Q: The target is a PBP domain-containing protein from Gammaproteobacteria, with this sequence: MVIAGPAMASDDESTVVLVAHVDVETQRLTRDTTRALFAMRQRSWPDGMAVRVFVLDNNHPVHARFAKERLGVYPHQLQLAWDRMVFSGTGQAPMRAFTQPDMLERLATTPGALGYLEREYLDDRVQVIAIE

The starting antibody Fv, numbered sequentially along each chain, is: VH: QVQLVQSGAEVKKPGASVKVSCKASGYTFTDYRMHWVRQAPGQGLEWMGRIVPERGKTKYAPRLQDRVTMTRDTSTSTVYMELSSLRSEDTAVYYCARLHFQVSGSTDYWGQGTTVTVSS VL: DVVMTQSPLSLPVTLGQPASISCKSSQSLDVSDGLTVLNWFQQRPGQSPRRLIYEVSNRDSGVPDRFSGSGSGTDFTLKISRVEAEDVGVYYCMQDLNNLPTFGQGTRLEIK

Here is the predicted structure of the unmutated complex.
């Protein structure tokens, strides 16, 4: 049994997971689709529902961990993608949340919302989306 | 304190419809999914479907999809489950429940159950 | 549909002894990031069900530590280290792989 120690339990609770509003039908996404959604290249869930992407500030350590661990990119690569869309007039940057409690509230109250949280910040107003 | 109160017992004939209500209190109604689960006498639990109250989005068990409809009234914090074309095998206790399958909430919350009896 | 098969269906146990309930799914419940929606519910006589265990092994608030869950893939187990009189009831496993939850048929735990 690998998860018996306090350090493993603490690490499990600090895991950054993909989180969505409860009205989202999708339970699982590929890494490629997740990357496209957060880069704002894809504006819909796979079932066609509009997506509302929220991110923490670029300096927030959870944002950096999410980008690296889940998307395989650096925060500045995401920012560059967003800046290009805004500059060219072809899209918008995602909405910002300032803290993880703020992210939770935005995800809980915004239909179609997509973001991320450490597991310890979840409550039952949101759902976890698996990345396969 | 979270509370789910269901409408009273119903006796119906085959071919009729039944509509069971579930009134929620003690929490922000539109923030949480509501599930319906039924249990025939002496039998196990059967998930029927769920509704997201904010926009009324539903998902139903395939076995019941043609006969079940779930709706809500956000002004009264009430969800409804309607089952049509009733058969004797629909005799069961019907539960509404605020459930989450992936995280620790404070707990799951269940209504008291509504007995629906279908008999000729 | 994902079929959940429990065994045994009837489980008589002497007070203070361990109990073990098996739950098998018709397809793997594993996902790539390890988030497996396999839950256990308890229904005491005359009561509504309640969740005991979520995501295989996590106890809900207020659930005694004598309850533990384990497993992966298609095979899952609920264990009670020392059965108490209040543990009498029916236990259900449940999966939610594709937003279509299904329950096992239930295991009735009784004191013999």

A: All the structures and outcomes here are computational predictions, and none has been tested by experiment.

Q: What happens with R33V, in the first binding loop of VH?

A: It is predicted to destabilize the complex severely. VH Arg33 hydrogen bonds to the backbone of target Val22 and to target Gln127. Valine is short and has no polar group, so it probably forfeits both bonds, although the edited antibody cannot be placed reliably. The starting design remains the baseline.

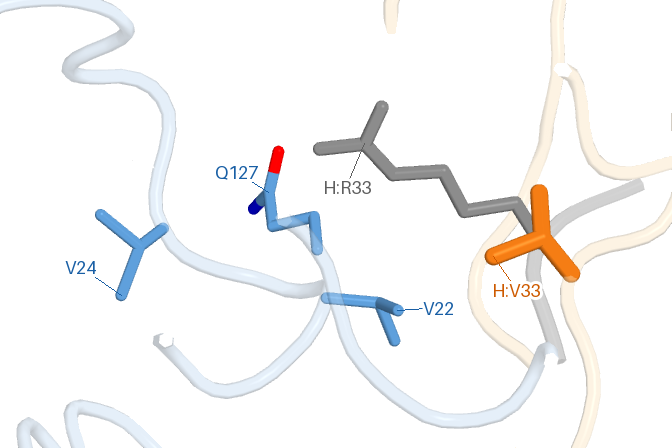
VH R33V is shown with the old side chain in gray, the new one in orange, and target Val22, Val24 and Gln127 in blue. Each close-up shows one of several predicted models, with close polar atoms joined by dashes; only those that persist from model to model count as bonds in the text.

Q: How does Q102W, in VH CDR3, fare?

A: Computed binding goes down sharply. VH Gln102 makes a hydrogen bond to the backbone of target Val128, which lies in a strand. No dependable structure emerges with tryptophan, but its rigid ring seems unlikely to reproduce a bond made by a slim, flexible amide.

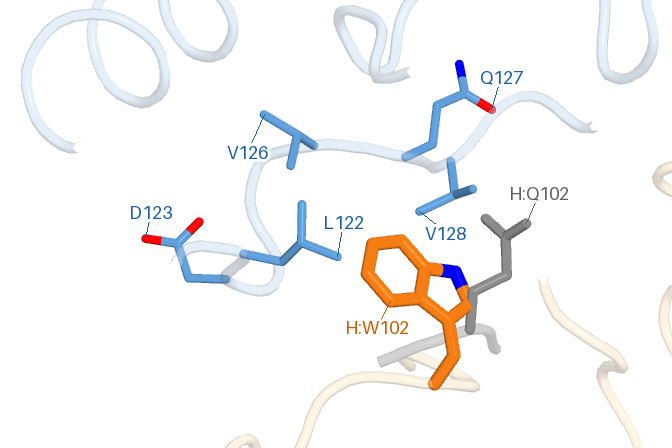
VH Q102W appears beside target Leu122, Asp123, Val126, Gln127 and Val128.

Q: And R55F, in VH CDR2?

A: Predicted binding is greatly reduced. VH Arg55 forms a salt bridge with target Asp23 and rests against target Pro111. Phenylalanine removes the charge and adds a broad ring, which may fit badly between these target loops. Its placement is uncertain, and this design alone cannot separate charge from shape.

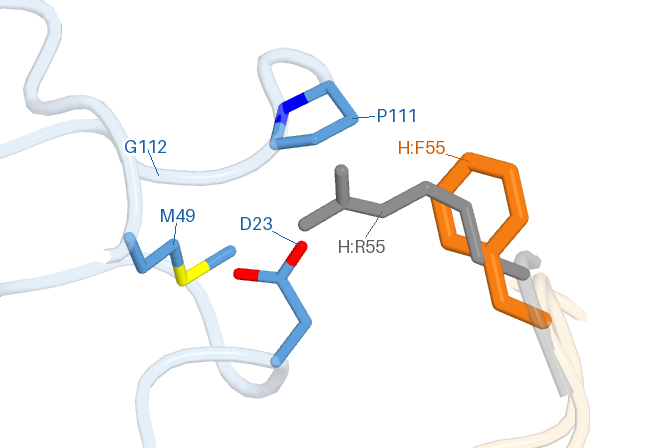
VH R55F is drawn with target Asp23, Met49, Pro111 and Gly112.

Q: What about K59Y, further along VH CDR2?

A: That edit is expected to reduce affinity. VH Lys59 only grazes target Glu25, and the tyrosine design has no trustworthy bound structure, so the contacts explain little. A positive charge near that glutamate may help even without close contact.

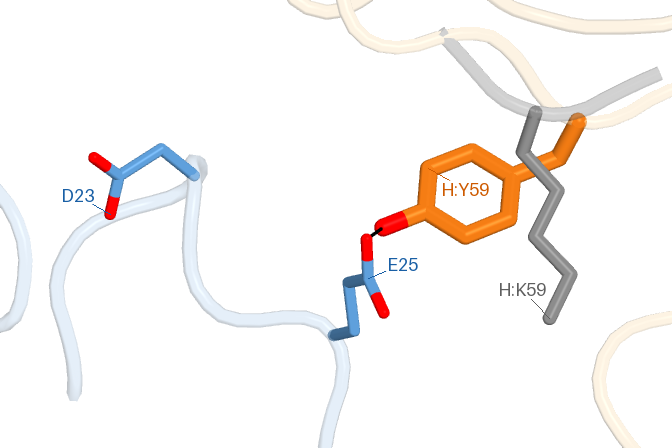
VH K59Y is shown near target Asp23 and Glu25.

Q: What does R50T do at the start of that loop?

A: It is predicted to diminish binding substantially. VH Arg50 makes a salt bridge with target Glu25, and threonine has neither the charge nor the reach to replace it. Losing that pair is the likely cause, though the new arrangement is unresolved.

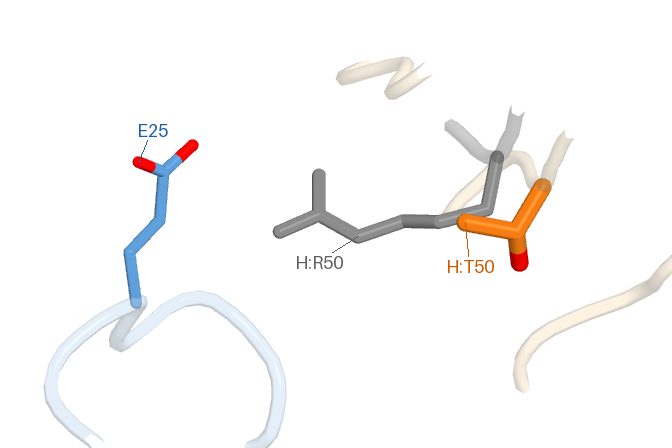
VH R50T is shown with target Glu25.

Q: Turning to VL, what comes of V31L in CDR1?

A: Computed binding goes up by a large margin, and this design becomes the baseline. VL Val31 hardly reaches target Arg28, whereas leucine, one carbon longer, settles against target Gln27, Arg28 and Ala130. It plausibly fills space that valine leaves empty.

Neighboring contacts shift too. VL Asp33 gains a salt bridge with target Arg70 and loses its packing against target Ala130. VL Glu55 gives up a salt bridge with target Arg119, and the backbone of VL Asn99 loses a hydrogen bond to target Gln27.

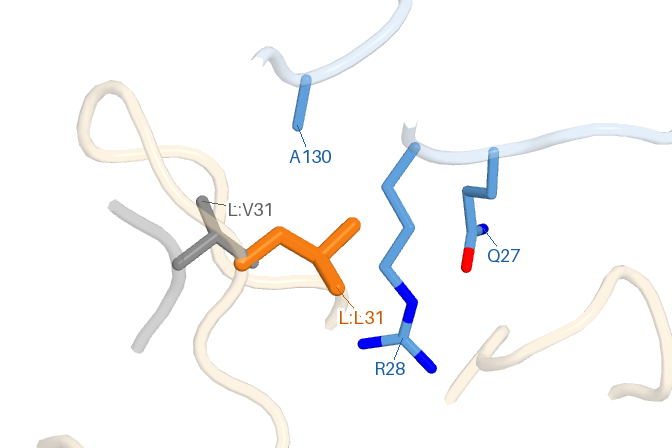
VL V31L appears with target Gln27, Arg28 and Ala130.

Q: With VL Leu31 in place, how does L35S in the same loop compare?

A: It is expected to reduce affinity a great deal. VL Leu35 lies against target Val128, pairing two nonpolar side chains. Small, polar serine would probably leave that patch poorly covered, although the prediction is too uncertain to show it.

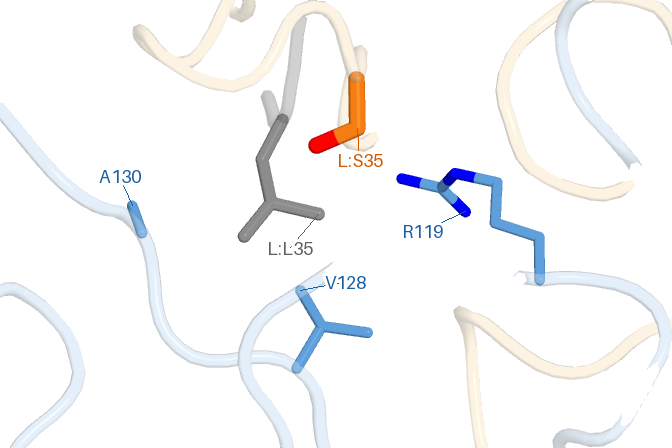
VL L35S is drawn beside target Arg119, Val128 and Ala130.

Q: Back in VH CDR3, what is the result of Q102I?

A: Predicted binding falls far below the baseline, and no clear binding mode emerges. The isoleucine side chain cannot make the hydrogen bond from VH Gln102 to the backbone of target Val128. Since it is much smaller than tryptophan, excess size alone seems not to explain the losses at this position.

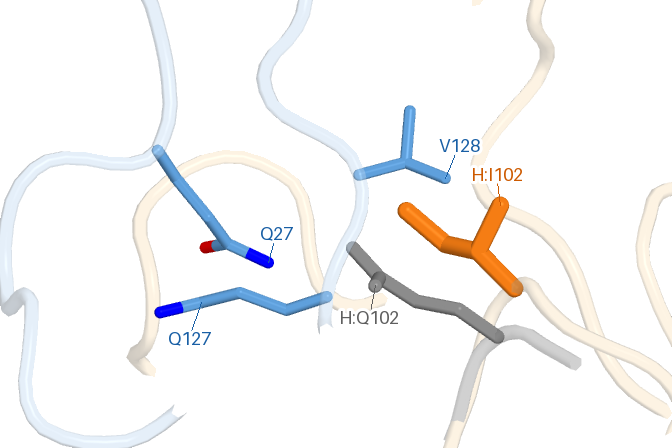
VH Q102I is shown with target Gln27, Gln127 and Val128.

Q: What about L35R in VL?

A: This edit is predicted to destabilize the complex strongly. It puts a charged group where VL Leu35 meets target Val128, and nearby target Arg119 might repel it, though the new contacts cannot be read reliably. Together with serine, it suggests that this site prefers nonpolar bulk.

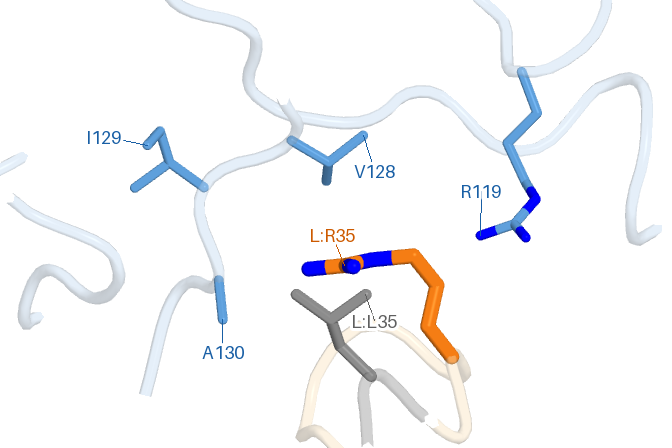
VL L35R appears among target Arg119, Val128, Ile129 and Ala130.

Q: And L31Y, also in VL CDR1?

A: Computed binding drops steeply, so VL Leu31 stays. Leucine fits against target Gln27, Arg28 and Ala130, while tyrosine leaves the antibody without a well-defined position. The likely reading is a narrow size preference, with valine too short and tyrosine too large or too rigid.

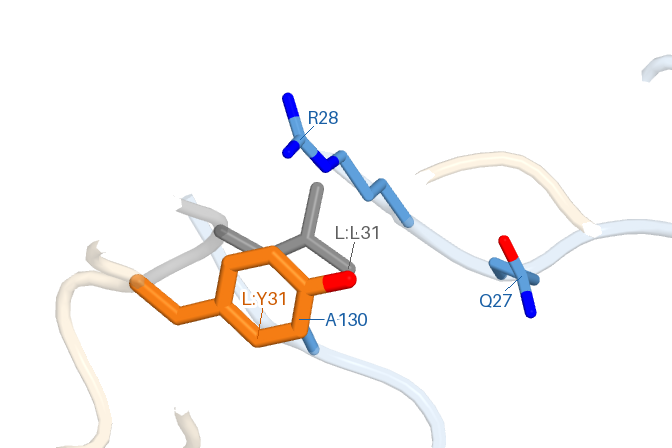
VL L31Y is drawn with target Gln27, Arg28 and Ala130.

Q: How does E54M in VH CDR2 turn out?

A: It is predicted to boost binding, and it joins VL V31L in the baseline. VH Glu54 touches target Pro111 without forming a salt bridge. Methionine keeps that contact and adds one with target Thr109, in a helix. A flexible, uncharged chain probably suits this surface better than a carboxylate, which is costly to shield from water.

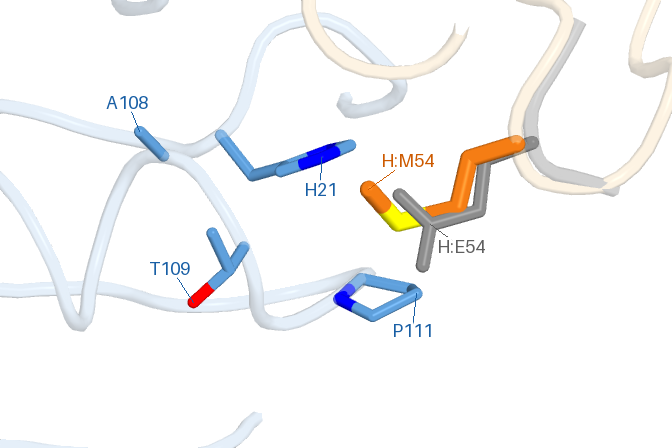
VH E54M is shown beside target His21, Ala108, Thr109 and Pro111.

Q: What does VH Q102L do to that baseline?

A: Predicted binding is much reduced. Leucine still packs against target Val128, as glutamine does in this baseline, but the hydrogen bond to its backbone is gone. VH Lys57 also loses packing with target Glu25, and VH Ser106 with target Asp124. Leucine is close to glutamine in size, so this result, alongside tryptophan and isoleucine, points to the amide as the feature that matters.

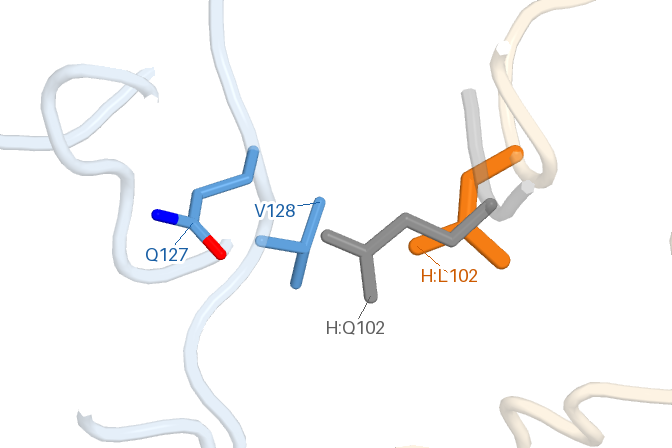
VH Q102L appears with target Gln127 and Val128.

Q: What happens with R55T in VH CDR2?

A: It is expected to enhance affinity and is carried into the baseline. VH Thr55 gives up the salt bridge with target Asp23, yet packs against both that residue and target Pro111. VH Met54 gains contact with target His21, and VH Lys57 gains packing with target Asp23.

A compact residue may let the loop sit more snugly. The salt bridge looks dispensable, at least beside VH Met54, so the earlier loss with phenylalanine more likely reflects its ring.

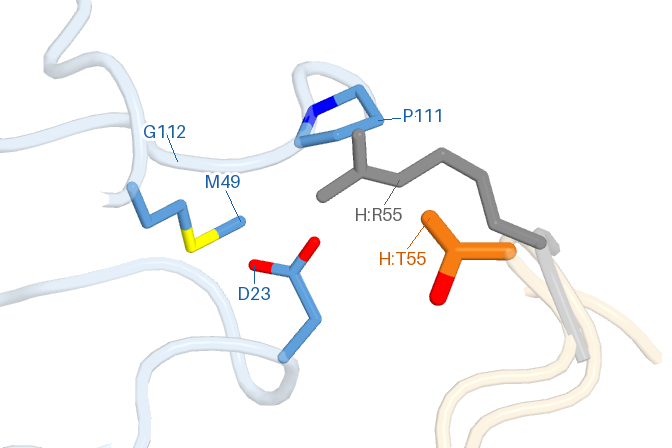
VH R55T is drawn among target Asp23, Met49, Pro111 and Gly112.

Q: How about D31Y in VH CDR1?

A: Predicted binding is essentially unchanged, and the edit is not kept. VH Asp31 packs against target Arg125 and forms a salt bridge with it. Tyrosine retains the packing and trades the bridge for a hydrogen bond to target Glu105 and contact with target Thr109. The gains and the loss appear to cancel.

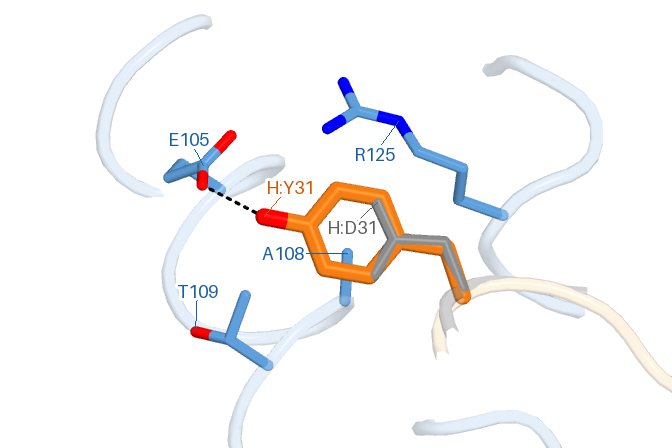
VH D31Y is shown with target Glu105, Ala108, Thr109 and Arg125.

Q: What is the effect of H100N in VH CDR3?

A: Computed binding stays about level, so the baseline keeps histidine. VH His100 lies against target Asp124 and hydrogen bonds to the backbone of target Val126. Asparagine does both, which may be why it is tolerated. It also bonds to the backbone of target Asp124, and VH Val103 gains contact with that residue, but these additions bring no clear benefit.

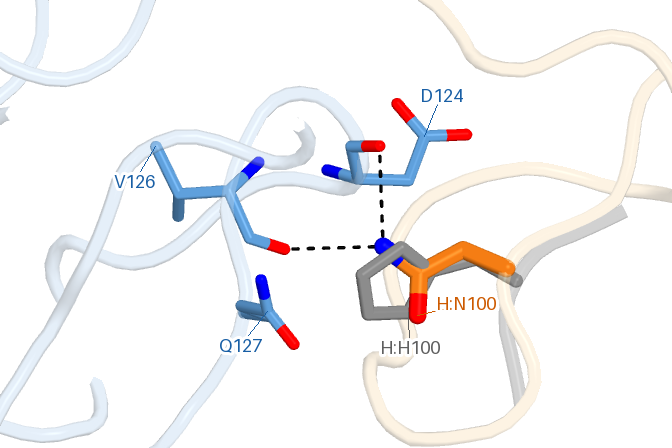
VH H100N appears beside target Asp124, Val126 and Gln127.

Q: And H100F at the same VH position?

A: That design is predicted to diminish binding. Phenylalanine preserves the packing with target Asp124, but its ring cannot hydrogen bond to the backbone of target Val126. Added contacts from VL Leu31 and VL Asn98 to target Arg28 do not make up the difference. Compared with asparagine, this suggests that the polar bond matters more than having a ring.

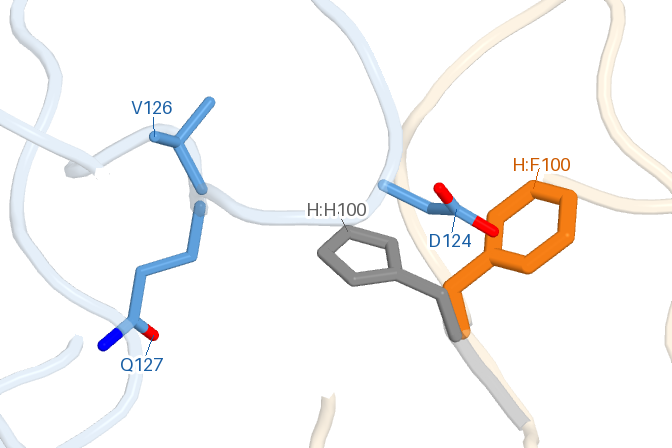
VH H100F is drawn with target Asp124, Val126 and Gln127.

Q: How does V103N in VH CDR3 compare?

A: Expected affinity is about the same, and valine stays. VH Val103 touches target Leu122 and Asp123, while asparagine keeps only the former contact, and VH Met54 loses contact with target His21. In return, VH Gln102 packs against target Gln127, VH Ser104 gains a hydrogen bond to target Asp124, and VL Leu31 meets target Arg28. These shifts seem to balance.

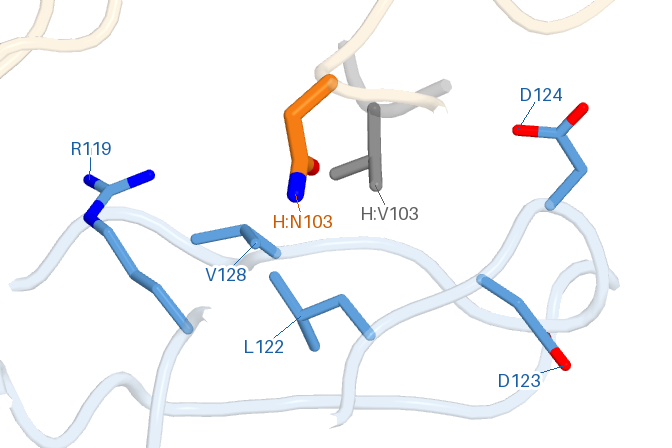
VH V103N is shown among target Arg119, Leu122, Asp123, Asp124 and Val128.

Q: Which design ranks best overall?

A: The one combining VL V31L with VH E54M and R55T. Its predicted binding is greatly improved over the start, and its interface is modelled with confidence. Its sequence is: VH: QVQLVQSGAEVKKPGASVKVSCKASGYTFTDYRMHWVRQAPGQGLEWMGRIVPMTGKTKYAPRLQDRVTMTRDTSTSTVYMELSSLRSEDTAVYYCARLHFQVSGSTDYWGQGTTVTVSS VL: DVVMTQSPLSLPVTLGQPASISCKSSQSLDLSDGLTVLNWFQQRPGQSPRRLIYEVSNRDSGVPDRFSGSGSGTDFTLKISRVEAEDVGVYYCMQDLNNLPTFGQGTRLEIK

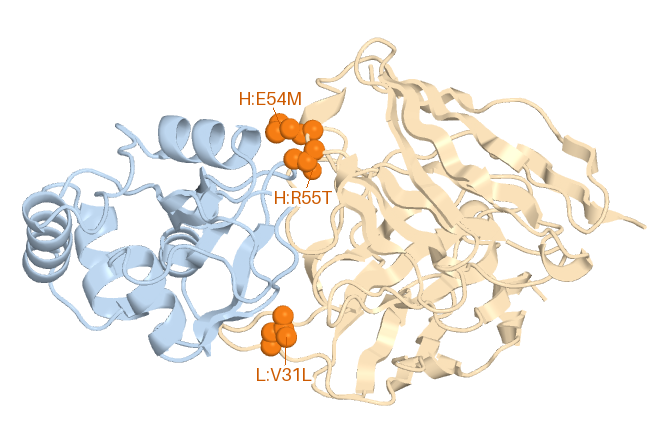
The whole final complex is shown with the target in pale blue, the binder in pale orange, and the side chains changed by VL V31L, VH E54M and VH R55T as orange spheres.

Q: What does this target want from a binder?

A: The predictions favor polar side chains that reach its backbone: VH Arg33 for target Val22, VH Gln102 for target Val128, and histidine or asparagine at VH position 100 for target Val126. They also favor positive charge near target Glu25, supplied by VH Arg50 and VH Lys59.

Around these bonds, they favor packing residues of the right size. That means leucine at VL positions 31 and 35, against the target strand bearing Val128 and Ala130, and VH Met54 with a compact VH Thr55 beside target Pro111. There is some latitude in VH, where position 31 accepts tyrosine and position 103 accepts asparagine without clear gain.

The predictions argue against replacing the backbone-bonding side chains with hydrophobic ones, removing the positive charges near target Glu25, putting a small polar or positively charged residue at VL position 35, and placing aromatic rings at VL position 31 or VH position 55.